Designing an antibody Fv against a DUF3553 domain-containing protein

The target, from a Deltaproteobacteria bacterium: MKRRPSGTWAPLPPPRYQAWEEASRGADLSQPLPYRPGDSYQVGQVIEHPRFGVGIVQGRKGHVLYVVFPDDTRRLVTGREK

The starting Fv: VH: EVQLVQSGPELKKPGASVKVSCKASGYTFLLFTINWVRQAPGQGLEWMGWILARTGETTYADDFKGRFVFSLDTSVSTAYLQISSLKAEDTAVYYCERNVSKNNWGQGTLVTVSS VL: DIQVTQSPSSLSASVGDRVTITCITSTDYYIKLNWYQQKPGKVPKLLISGISTLRPGVPSRFSGSGSGTDFTLTISSLQPEDVATYYCLQDPPEILTFGQGTKVEIK

Predicted structure:
């Protein structure tokens, strides 16, 4: 949570993750990076998961990677950020 | 409308092979996996594994590593389950399905293995 | 190795009773958990996805809840058409695991 300048508490807005249709618009899906649980990824990278296929990285927090796929949004294991 | 239409029932003897087909329509076949699920008579549902249509990459549950082989013919949007060296315990209904969080199941294929 | 323990294996209840079915998973890693209804000779029907999301067309007497490793399907007022076998599905990204099933009957 982030304290407002006036001294009142307000929760930070939740992270906004794009739905597949929005995230894939304008994305180059032709050369996805292989997804591996020990690897690290950046927001906007296009990956290929052995179950879910082509997905687009939406965010990360610690060892959790948030990826949107055509039918699903998943939390996946990722390596540490450098 | 997403549809998965499976091949008809099979009656086989022990030691034979069977190939069950699952023809998909109403969606972009290459974007998704096909899961295979087994249900023996009077028993529960068992996840067998999946195949990713885009790459042909397979994942098998531990109990299904060996005699069970998933494959594809992407030109006709069809997934296959092949079972070799059939045993009586392979008698079951075999389902294909696309996405466990959506209601996209094939109608099931009964495979009966008896002497 | 991931395990799902579903209980009870069977139950009998009267029309109007509250029915509770439980699944306990062997891992507390962030997962999706689905609930299915299956009537004899029919394909499984998805009732609830993602722990608590009621699927379109499913009666509101069905609800799902839970967190960590303990998950529950509740039928608030059992109806005759709810006679079926119910399955949970643990859905982490790497594998899928069905519970053993719960057969629900009317007394």
């Amino acid at each position: 949570m982030k304290r407002r300048p006036s001294g009142t508490w307000a929760p930070l807005p939740p992270p906004r993750y794009q739905a597949w249709e929005e995230a894939s618009r304008g994305a180059d899906l032709s050369q996805p990076l292989p997804y591996r649980p020990g690897d690290s990824y950046q927001v906007g990278q296009v990956i290929e998961h052995p179950r879910f296929g082509v997905g687009i990285v939406q965010g990360r927090k610690g060892h959790v990677l948030y990826v949107v796929f055509p039918d699903d949004t998943r939390r996946l294991v990722t390596g540490r950020e450098k | 409308e997403v549809q998965l239409v499976q091949s008809g029932p099979e009656l086989k003897k022990p030691g034979a092979s069977v190939k069950v087909s699952c023809k998909a329509s109403g969606y972009t076949f290459l974007l998704f996996t096909i899961n295979w699920v087994r249900q023996a008579p009077g028993q529960g549902l068992e996840w067998m594994g999946w195949i990713l249509a885009r790459t042909g990459e397979t994942t098998y549950a531990d109990d299904f590593k060996g005699r069970f082989v998933f494959s594809l013919d992407t030109s006709v949007s069809t997934a296959y389950l092949q079972i070799s060296s059939l045993k009586a315990e392979d008698t079951a209904v075999y389902y294909c399905e696309r996405n466990v969080s959506k209601n996209n199941w094939g109608q099931g294929t009964l495979v009966t293995v008896s002497s | 190795d991931i395990q799902v323990t579903q209980s009870p294996s069977s139950l009998s209840a009267s029309v109007g009773d509250r029915v509770t079915i439980t699944c306990i998973t062997s891992t507390d890693y962030y997962i999706k958990l689905n609930w299915y209804q299956q009537k004899p000779g029919k394909v499984p029907k998805l009732l609830i996805s993602g722990i608590s999301t009621l699927r379109p067309g499913v009666p509101s007497r069905f609800s799902g809840s839970g967190s960590g490793t303990d998950f529950t399907l509740t039928i608030s007022s059992l109806q005759p058409e709810d006679v079926a076998t119910y399955y949970c599905l643990q859905d982490p990204p790497e594998i899928l695991t069905f519970g053993q099933g719960t057969k629900v009957e009317i007394k």

The site comprises target residues Glu48 to Val54, Val64, and Pro70 to Val77. Its strands and loops mix acids (Glu48, Asp71, Asp72) and arginines (Arg51, Arg74, Arg75) with nonpolar side chains. Binder residues are always marked VH or VL, and unmarked residues are the target's. Numbering runs sequentially along each chain rather than by an antibody scheme.

Every complex here is a model, and every binding outcome is predicted from such models, not measured. Each step makes one or more swaps in the template, the best design so far, and is compared with it.

1. Q: What follows from swapping VH Trp50 to Glu and VL Lys32 to Thr? A: The calculation strongly disfavors the pair. In the template, the tryptophan lies against Arg51, and the lysine forms a salt bridge with Asp72 while touching Arg74. The variant has no reliable modeled placement. Losing either the broad ring or the long, positive side chain could be responsible.

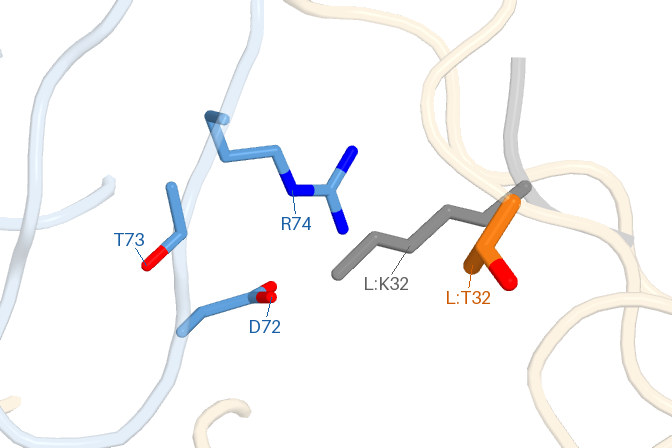
VL Lys32 to Thr, overlaid on the template's pose, with the old side chain gray, the new one orange, and target Asp72, Thr73 and Arg74 blue. Here and below, any dashes link polar atoms that lie close in one sampled model; a bond that most other predictions lack is treated as absent in the text.

2. Q: How does VH Leu52 to Tyr fare? A: It outperforms in silico and becomes the template. Leucine rests against Pro50 and Gly53. Tyrosine keeps those contacts and also reaches Glu48, lying against it and forming a hydrogen bond. Across the interface, VL Tyr30 gains contact with Val64, Leu76 and Val77. A ring tipped with a hydroxyl probably suits this spot, where a nonpolar loop surface adjoins an acid.

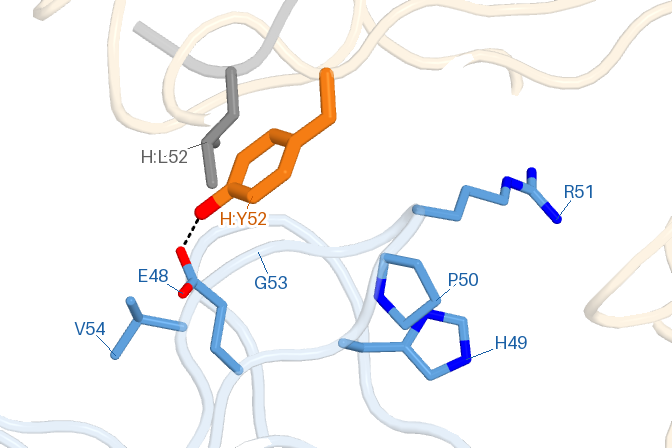
VH Leu52 to Tyr, with target Glu48 through Val54.

3. Q: What about VH Arg54 to Glu with VL Tyr29 to Gln? A: This variant is expected to be a much weaker binder. The arginine pairs with Glu48, and the tyrosine touches Val77. No dependable arrangement emerges after the swaps. Putting an acid opposite Glu48 plausibly turns attraction into repulsion, although that swap is not tested alone.

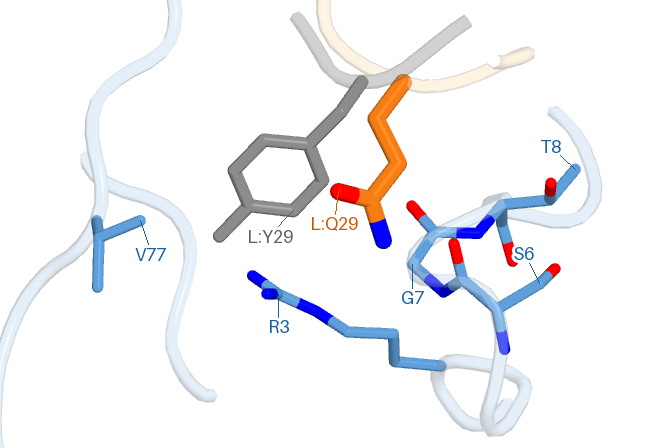
VL Tyr29 to Gln, overlaid on the template's pose, with target Arg3, Ser6, Gly7, Thr8 and Val77.

4. Q: What does VH Lys102 to Ser do? A: It underperforms in silico, so the lysine stays. The long side chain lies against Asp71, which serine hardly reaches, and VL Tyr30 loses contact with Arg75 and Leu76. Lysine's length, and perhaps its positive charge near an acid, seems useful even without a salt bridge.

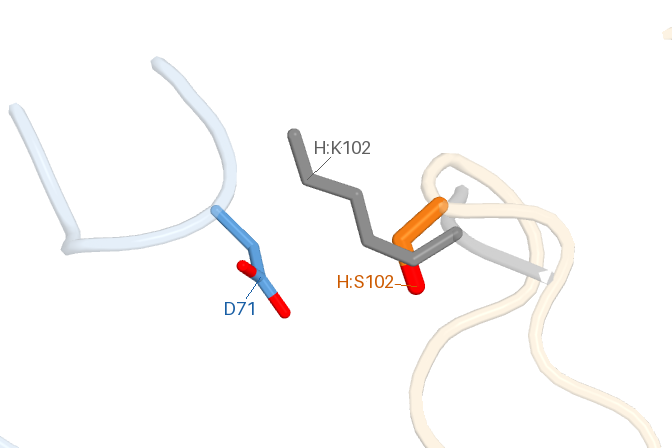
VH Lys102 to Ser, with target Asp71.

5. Q: How do VH Trp50 to Asp and VL Pro93 to Phe perform together? A: They are heavily disfavored by the calculation. The template's tryptophan meets Arg51, while its proline nestles against Phe52 and Leu76 and makes a backbone hydrogen bond to Arg51. The variant's position is uncertain. An acid at VH 50 again accompanies a large setback despite the nearby arginine, but the partner swap clouds the cause.

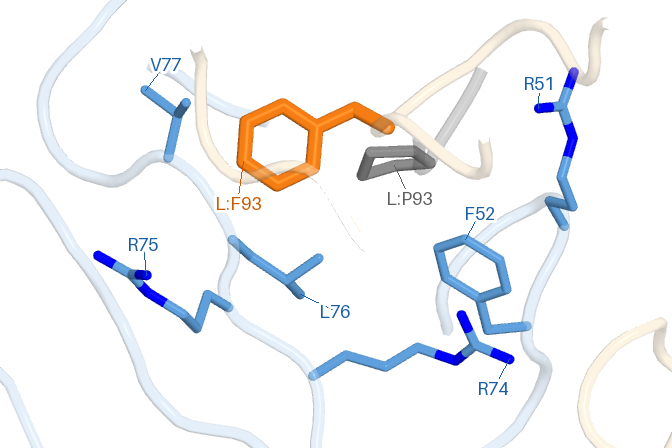
VL Pro93 to Phe, with target Arg51, Phe52 and Arg74 through Val77.

6. Q: What happens with VL Tyr29 to Ser and VL Pro93 to Phe? A: The design underperforms by a wide margin in silico. The swaps replace the ring touching Val77 and the proline beside Phe52 and Leu76, and the resulting complex is too uncertain to interpret. Phenylalanine, shared with step 5, may crowd the site or let the loop change shape, though neither step isolates it.

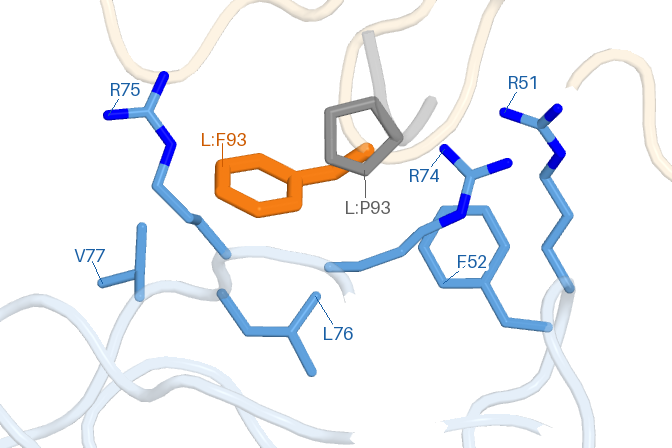
VL Pro93 to Phe, shown among target residues including Arg51, Phe52 and Leu76.

7. Q: What is the effect of VL Asp91 to Ala with VL Leu96 to Ala? A: Much weaker binding is expected. The aspartate forms salt bridges with Arg51 and Arg74, plus a backbone hydrogen bond to Arg74, and the leucine flanks Arg51. The variant cannot be placed with confidence. Alanines offer no charge and little surface, so the target's arginines probably lose much of their support.

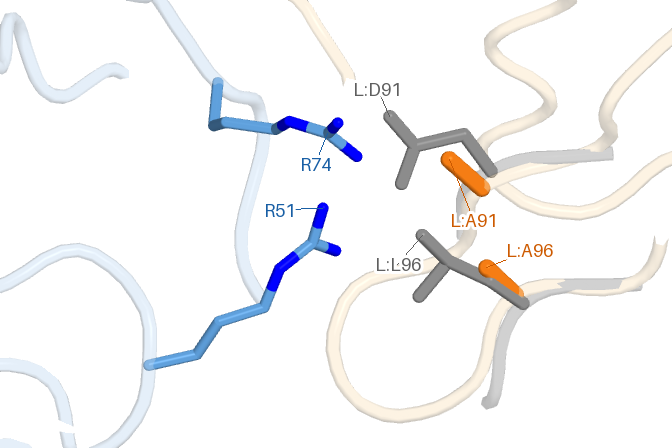
VL Asp91 to Ala and VL Leu96 to Ala, overlaid on the template's pose, with target Arg51 and Arg74.

8. Q: How does VL Leu96 to Pro compare? A: It comes out about level in silico, and the template keeps leucine. Proline also sits against Arg51. VL Glu94 gains a backbone hydrogen bond to that arginine, while VH Glu57 loses Pro50 and VL Tyr30 loses Leu76 and Val77. A compact nonpolar residue appears acceptable here, with the gains and losses perhaps cancelling.

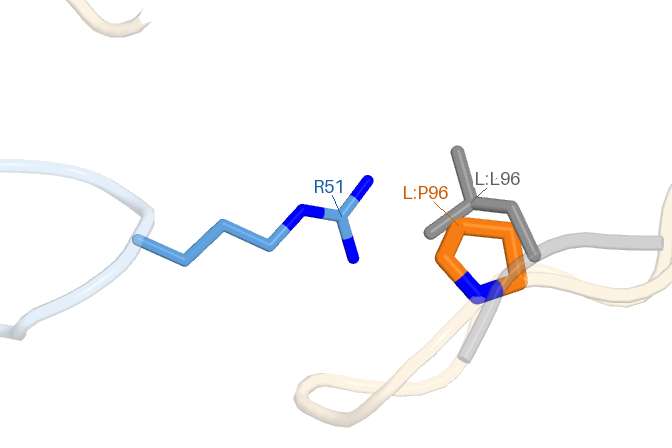
VL Leu96 to Pro, with target Arg51.

9. Q: What comes of VH Thr33 to Leu and VH Tyr52 to Phe? A: The calculation disfavors them sharply. Threonine hydrogen bonds to the backbone of Arg51, and tyrosine to Glu48. Both swaps remove a hydroxyl, and leucine also adds bulk. The model gives no trustworthy placement, so lost hydrogen bonding is a reasonable inference, but the cost cannot be divided between the swaps.

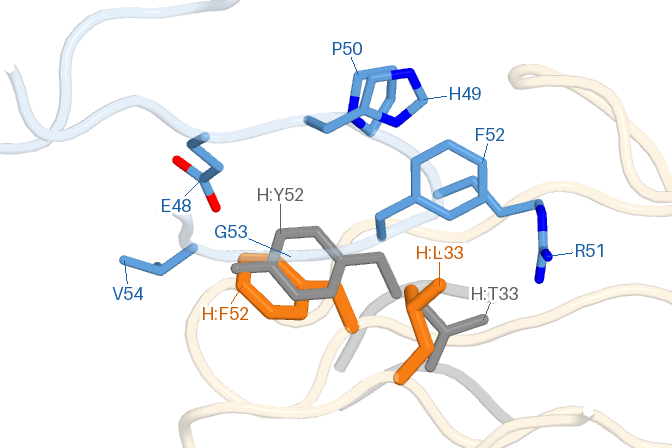
VH Tyr52 to Phe and VH Thr33 to Leu, with target Glu48 through Val54.

10. Q: What does VL Lys32 to Trp do? A: It greatly underperforms in silico. Lysine pairs with Asp72 and hydrogen bonds to the backbone of Thr73. Tryptophan retains only the contact with Arg74, the Fv shifts, and VL Tyr30 loses Val64, Arg75 and Leu76. Lysine's polar interactions apparently outweigh any penalty for sitting near the like-charged Arg74, and the larger ring may also fit poorly.

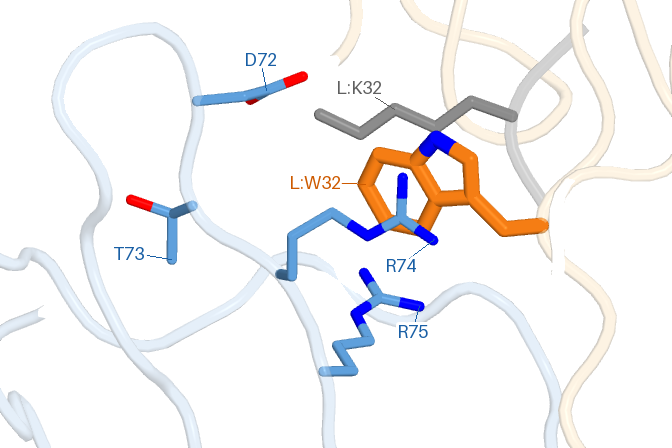
VL Lys32 to Trp, with target Asp72 through Arg75.

11. Q: What about VL Leu96 to Tyr? A: It is expected to be a far weaker binder. Tyrosine still lies against Arg51 and even adds a hydrogen bond to it, while VL Tyr30 loses Leu76. These contacts do not explain so large a drop. The ring may be too bulky for a space that accepts leucine or proline.

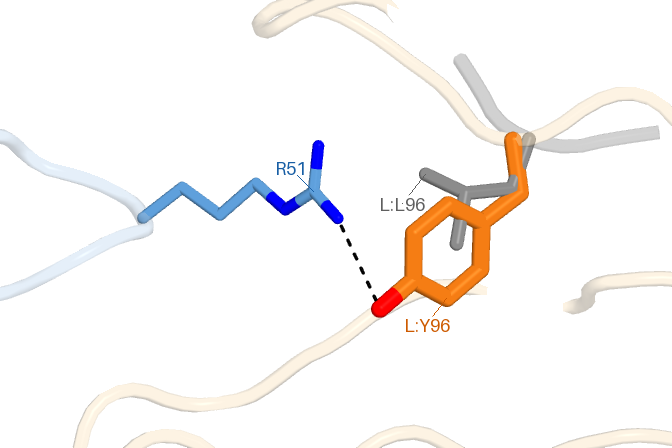
VL Leu96 to Tyr, with target Arg51.

12. Q: How does VL Leu96 to Lys fare? A: It is strongly disfavored by the calculation. Leucine gives Arg51 an uncharged neighbor, whereas lysine would bring a positive charge close to it. Repulsion is a plausible reason, though no reliable complex is available to show it. The template from step 2 stands.

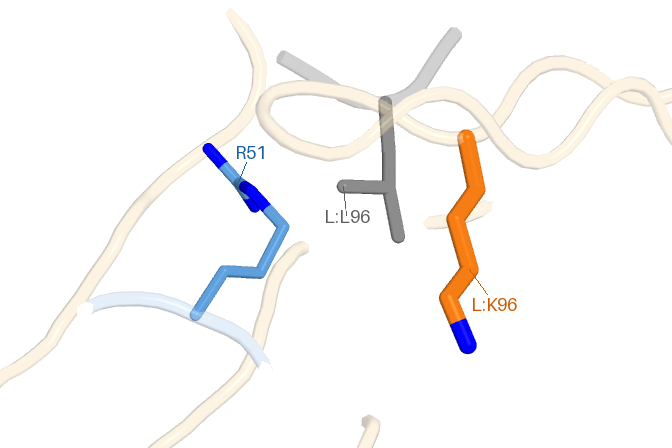
VL Leu96 to Lys, with target Arg51.

13. Q: What follows from VH Asn99 to Asp with VL Tyr30 to Leu? A: The calculation favors the pair, and both enter the template. Asparagine hydrogen bonds to Asp71, whereas aspartate lies against Arg51 and forms a salt bridge with it. VH Thr33 also gains packing against that arginine. Leucine keeps the tyrosine's contacts with Val64, Arg75 and Leu76, but not Val77. The new charge pairing is an appealing explanation, yet either swap could contribute.

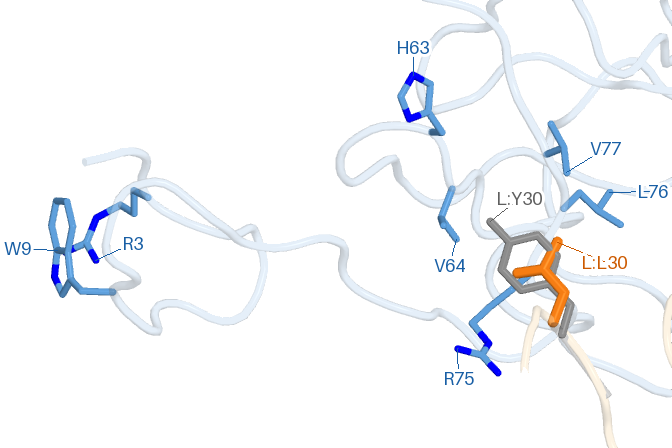
VL Tyr30 to Leu, with target residues including Val64, Arg75, Leu76 and Val77.

14. Q: How do VH Lys102 to Gln and VL Asp91 to Tyr perform? A: They underperform severely in silico. In this template the lysine has no persistent target contact, while the aspartate still bridges Arg51 and Arg74. The variant's placement is unresolved. Exchanging that acid for a large neutral ring is the likelier cause, although step 4 cautions against dismissing the lysine.

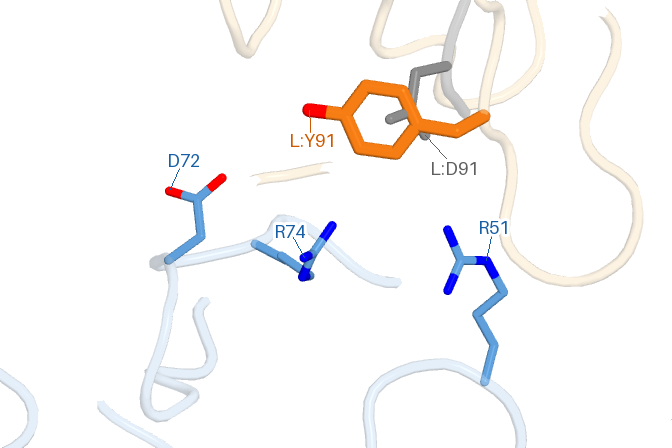
VL Asp91 to Tyr, with target Arg51, Asp72 and Arg74.

15. Q: What happens with VL Lys32 to Tyr and VL Asp91 to Glu? A: A much weaker binder is expected. Tyrosine still touches Arg74, but trades the salt bridge with Asp72 for a hydrogen bond and loses the bond to Thr73. Glutamate keeps the bridges to Arg51 and Arg74, without the backbone hydrogen bond. Elsewhere, VH Val100 gains Arg74, VH Tyr52 and VH Glu57 lose Pro50, and VL Leu30 loses Arg75. Geometry may matter here as well as charge.

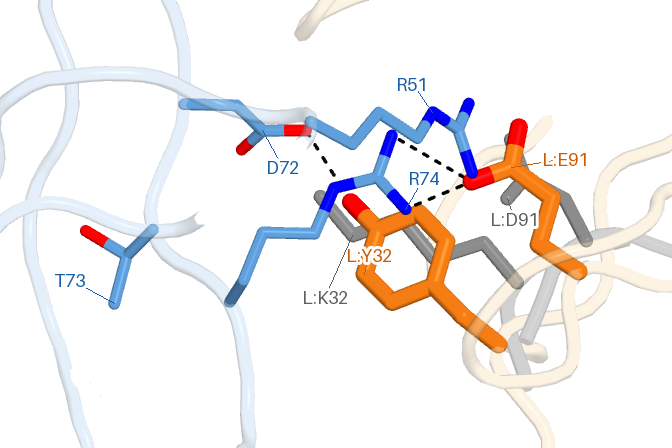
VL Lys32 to Tyr and VL Asp91 to Glu, with target Arg51, Asp72, Thr73 and Arg74.

16. Q: What is the effect of VL Pro93 to Ser? A: The calculation heavily disfavors it. Serine preserves the backbone hydrogen bond to Arg51 and the contact with Phe52, but loses Leu76. VH Phe32 also parts from Asp71. Proline's ring probably supplies both nonpolar surface and loop stiffness, which could explain why a modest change in contacts costs so much.

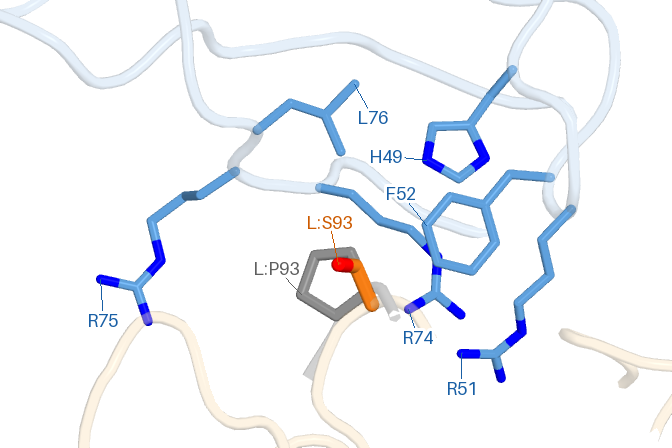
VL Pro93 to Ser, with target residues including Arg51, Phe52 and Leu76.

17. Q: What comes of VH Leu31 to Met with VH Val100 to Gly? A: The variant is expected to be a stronger binder and becomes the template. Leucine only grazes Phe52, whereas methionine settles against Pro70. Glycine gives up valine's contact with Phe52 and just brushes Asp71. VL Ile31 gains a backbone hydrogen bond to Arg75, and VL Lys32 lies against Asp72, its charge no longer close to that of Arg74. Added reach and reduced bulk may let the Fv seat better, but their effects are not separated.

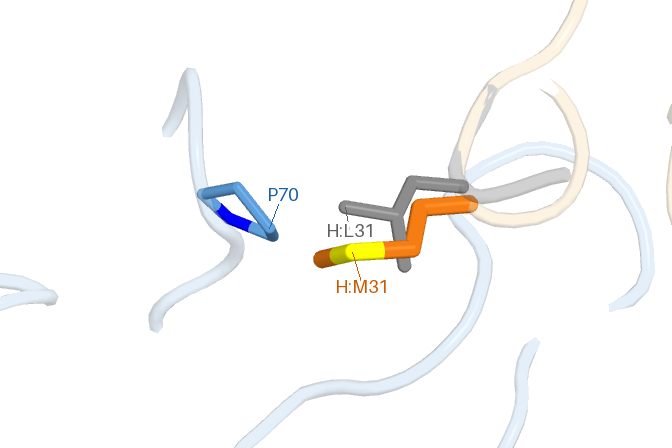
VH Leu31 to Met, with target Pro70.

18. Q: How does VL Tyr29 to Asp compare? A: The calculation finds little difference, and the template keeps tyrosine. The ring touches Val77, while aspartate makes no lasting target contact. The backbone hydrogen bond from VL Ile31 to Arg75 also disappears. Neither interaction seems essential in this setting.

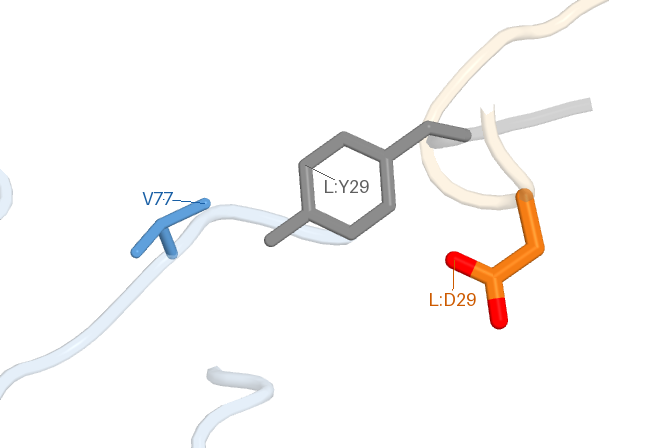
VL Tyr29 to Asp, with target Val77.

The best design overall is the template from step 17: VH: EVQLVQSGPELKKPGASVKVSCKASGYTFLMFTINWVRQAPGQGLEWMGWIYARTGETTYADDFKGRFVFSLDTSVSTAYLQISSLKAEDTAVYYCERDGSKNNWGQGTLVTVSS VL: DIQVTQSPSSLSASVGDRVTITCITSTDYLIKLNWYQQKPGKVPKLLISGISTLRPGVPSRFSGSGSGTDFTLTISSLQPEDVATYYCLQDPPEILTFGQGTKVEIK

It carries VH Leu31 to Met, VH Leu52 to Tyr, VH Asn99 to Asp, VH Val100 to Gly and VL Tyr30 to Leu. It far outperforms the starting Fv in silico, and its interface is modeled with confidence.

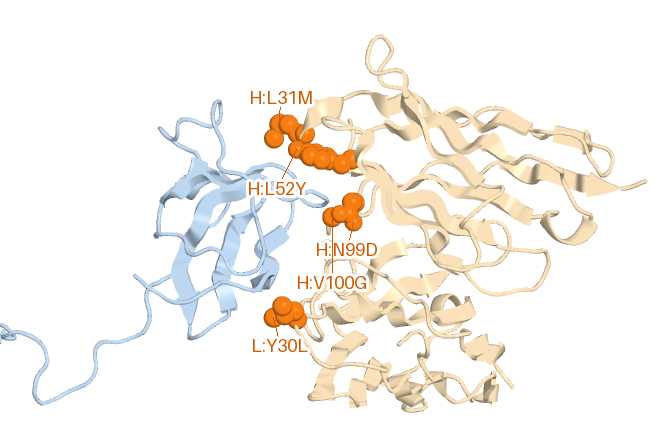
The whole final complex, with the target pale blue, the binder pale orange, and side chains that differ from the start as orange spheres.

The predictions favor a binder that surrounds Arg51 with both acids and uncharged surface. VL Asp91 bridges it and Arg74, and VH Asp99 joins from the other chain. VH Trp50 and a modestly sized nonpolar residue at VL 96, leucine or proline, flank it. VH Thr33 hydrogen bonds to its backbone, and VL Pro92 and VL Pro93 bond to it through their own.

At the target's acids, the favored designs place long, positive side chains: VH Arg54 at Glu48, VH Arg98 and VH Lys102 at Asp71, and VL Lys32 at Asp72. Tyrosine at VH 52, the only improvement traced to a single swap, combines packing with a hydrogen bond to Glu48. Nonpolar residues complete the fit, with VH Met31 and VH Phe32 on Pro70, VL Pro93 on Phe52 and Leu76, and VL Leu30 along Val64 and Arg75 to Val77. VL 29 appears more forgiving.

The calculations argue against tyrosine or lysine at VL 96, tryptophan at VL 32, and serine at VL 93 or VH 102. Less directly, paired swaps warn against acids at VH 50 or VH 54, removing the hydroxyls at VH 33 and VH 52, phenylalanine at VL 93, and replacing VL Asp91, even with glutamate. An added hydrogen bond does not ensure a predicted gain, so a side chain's size and charge should also suit its place on the target.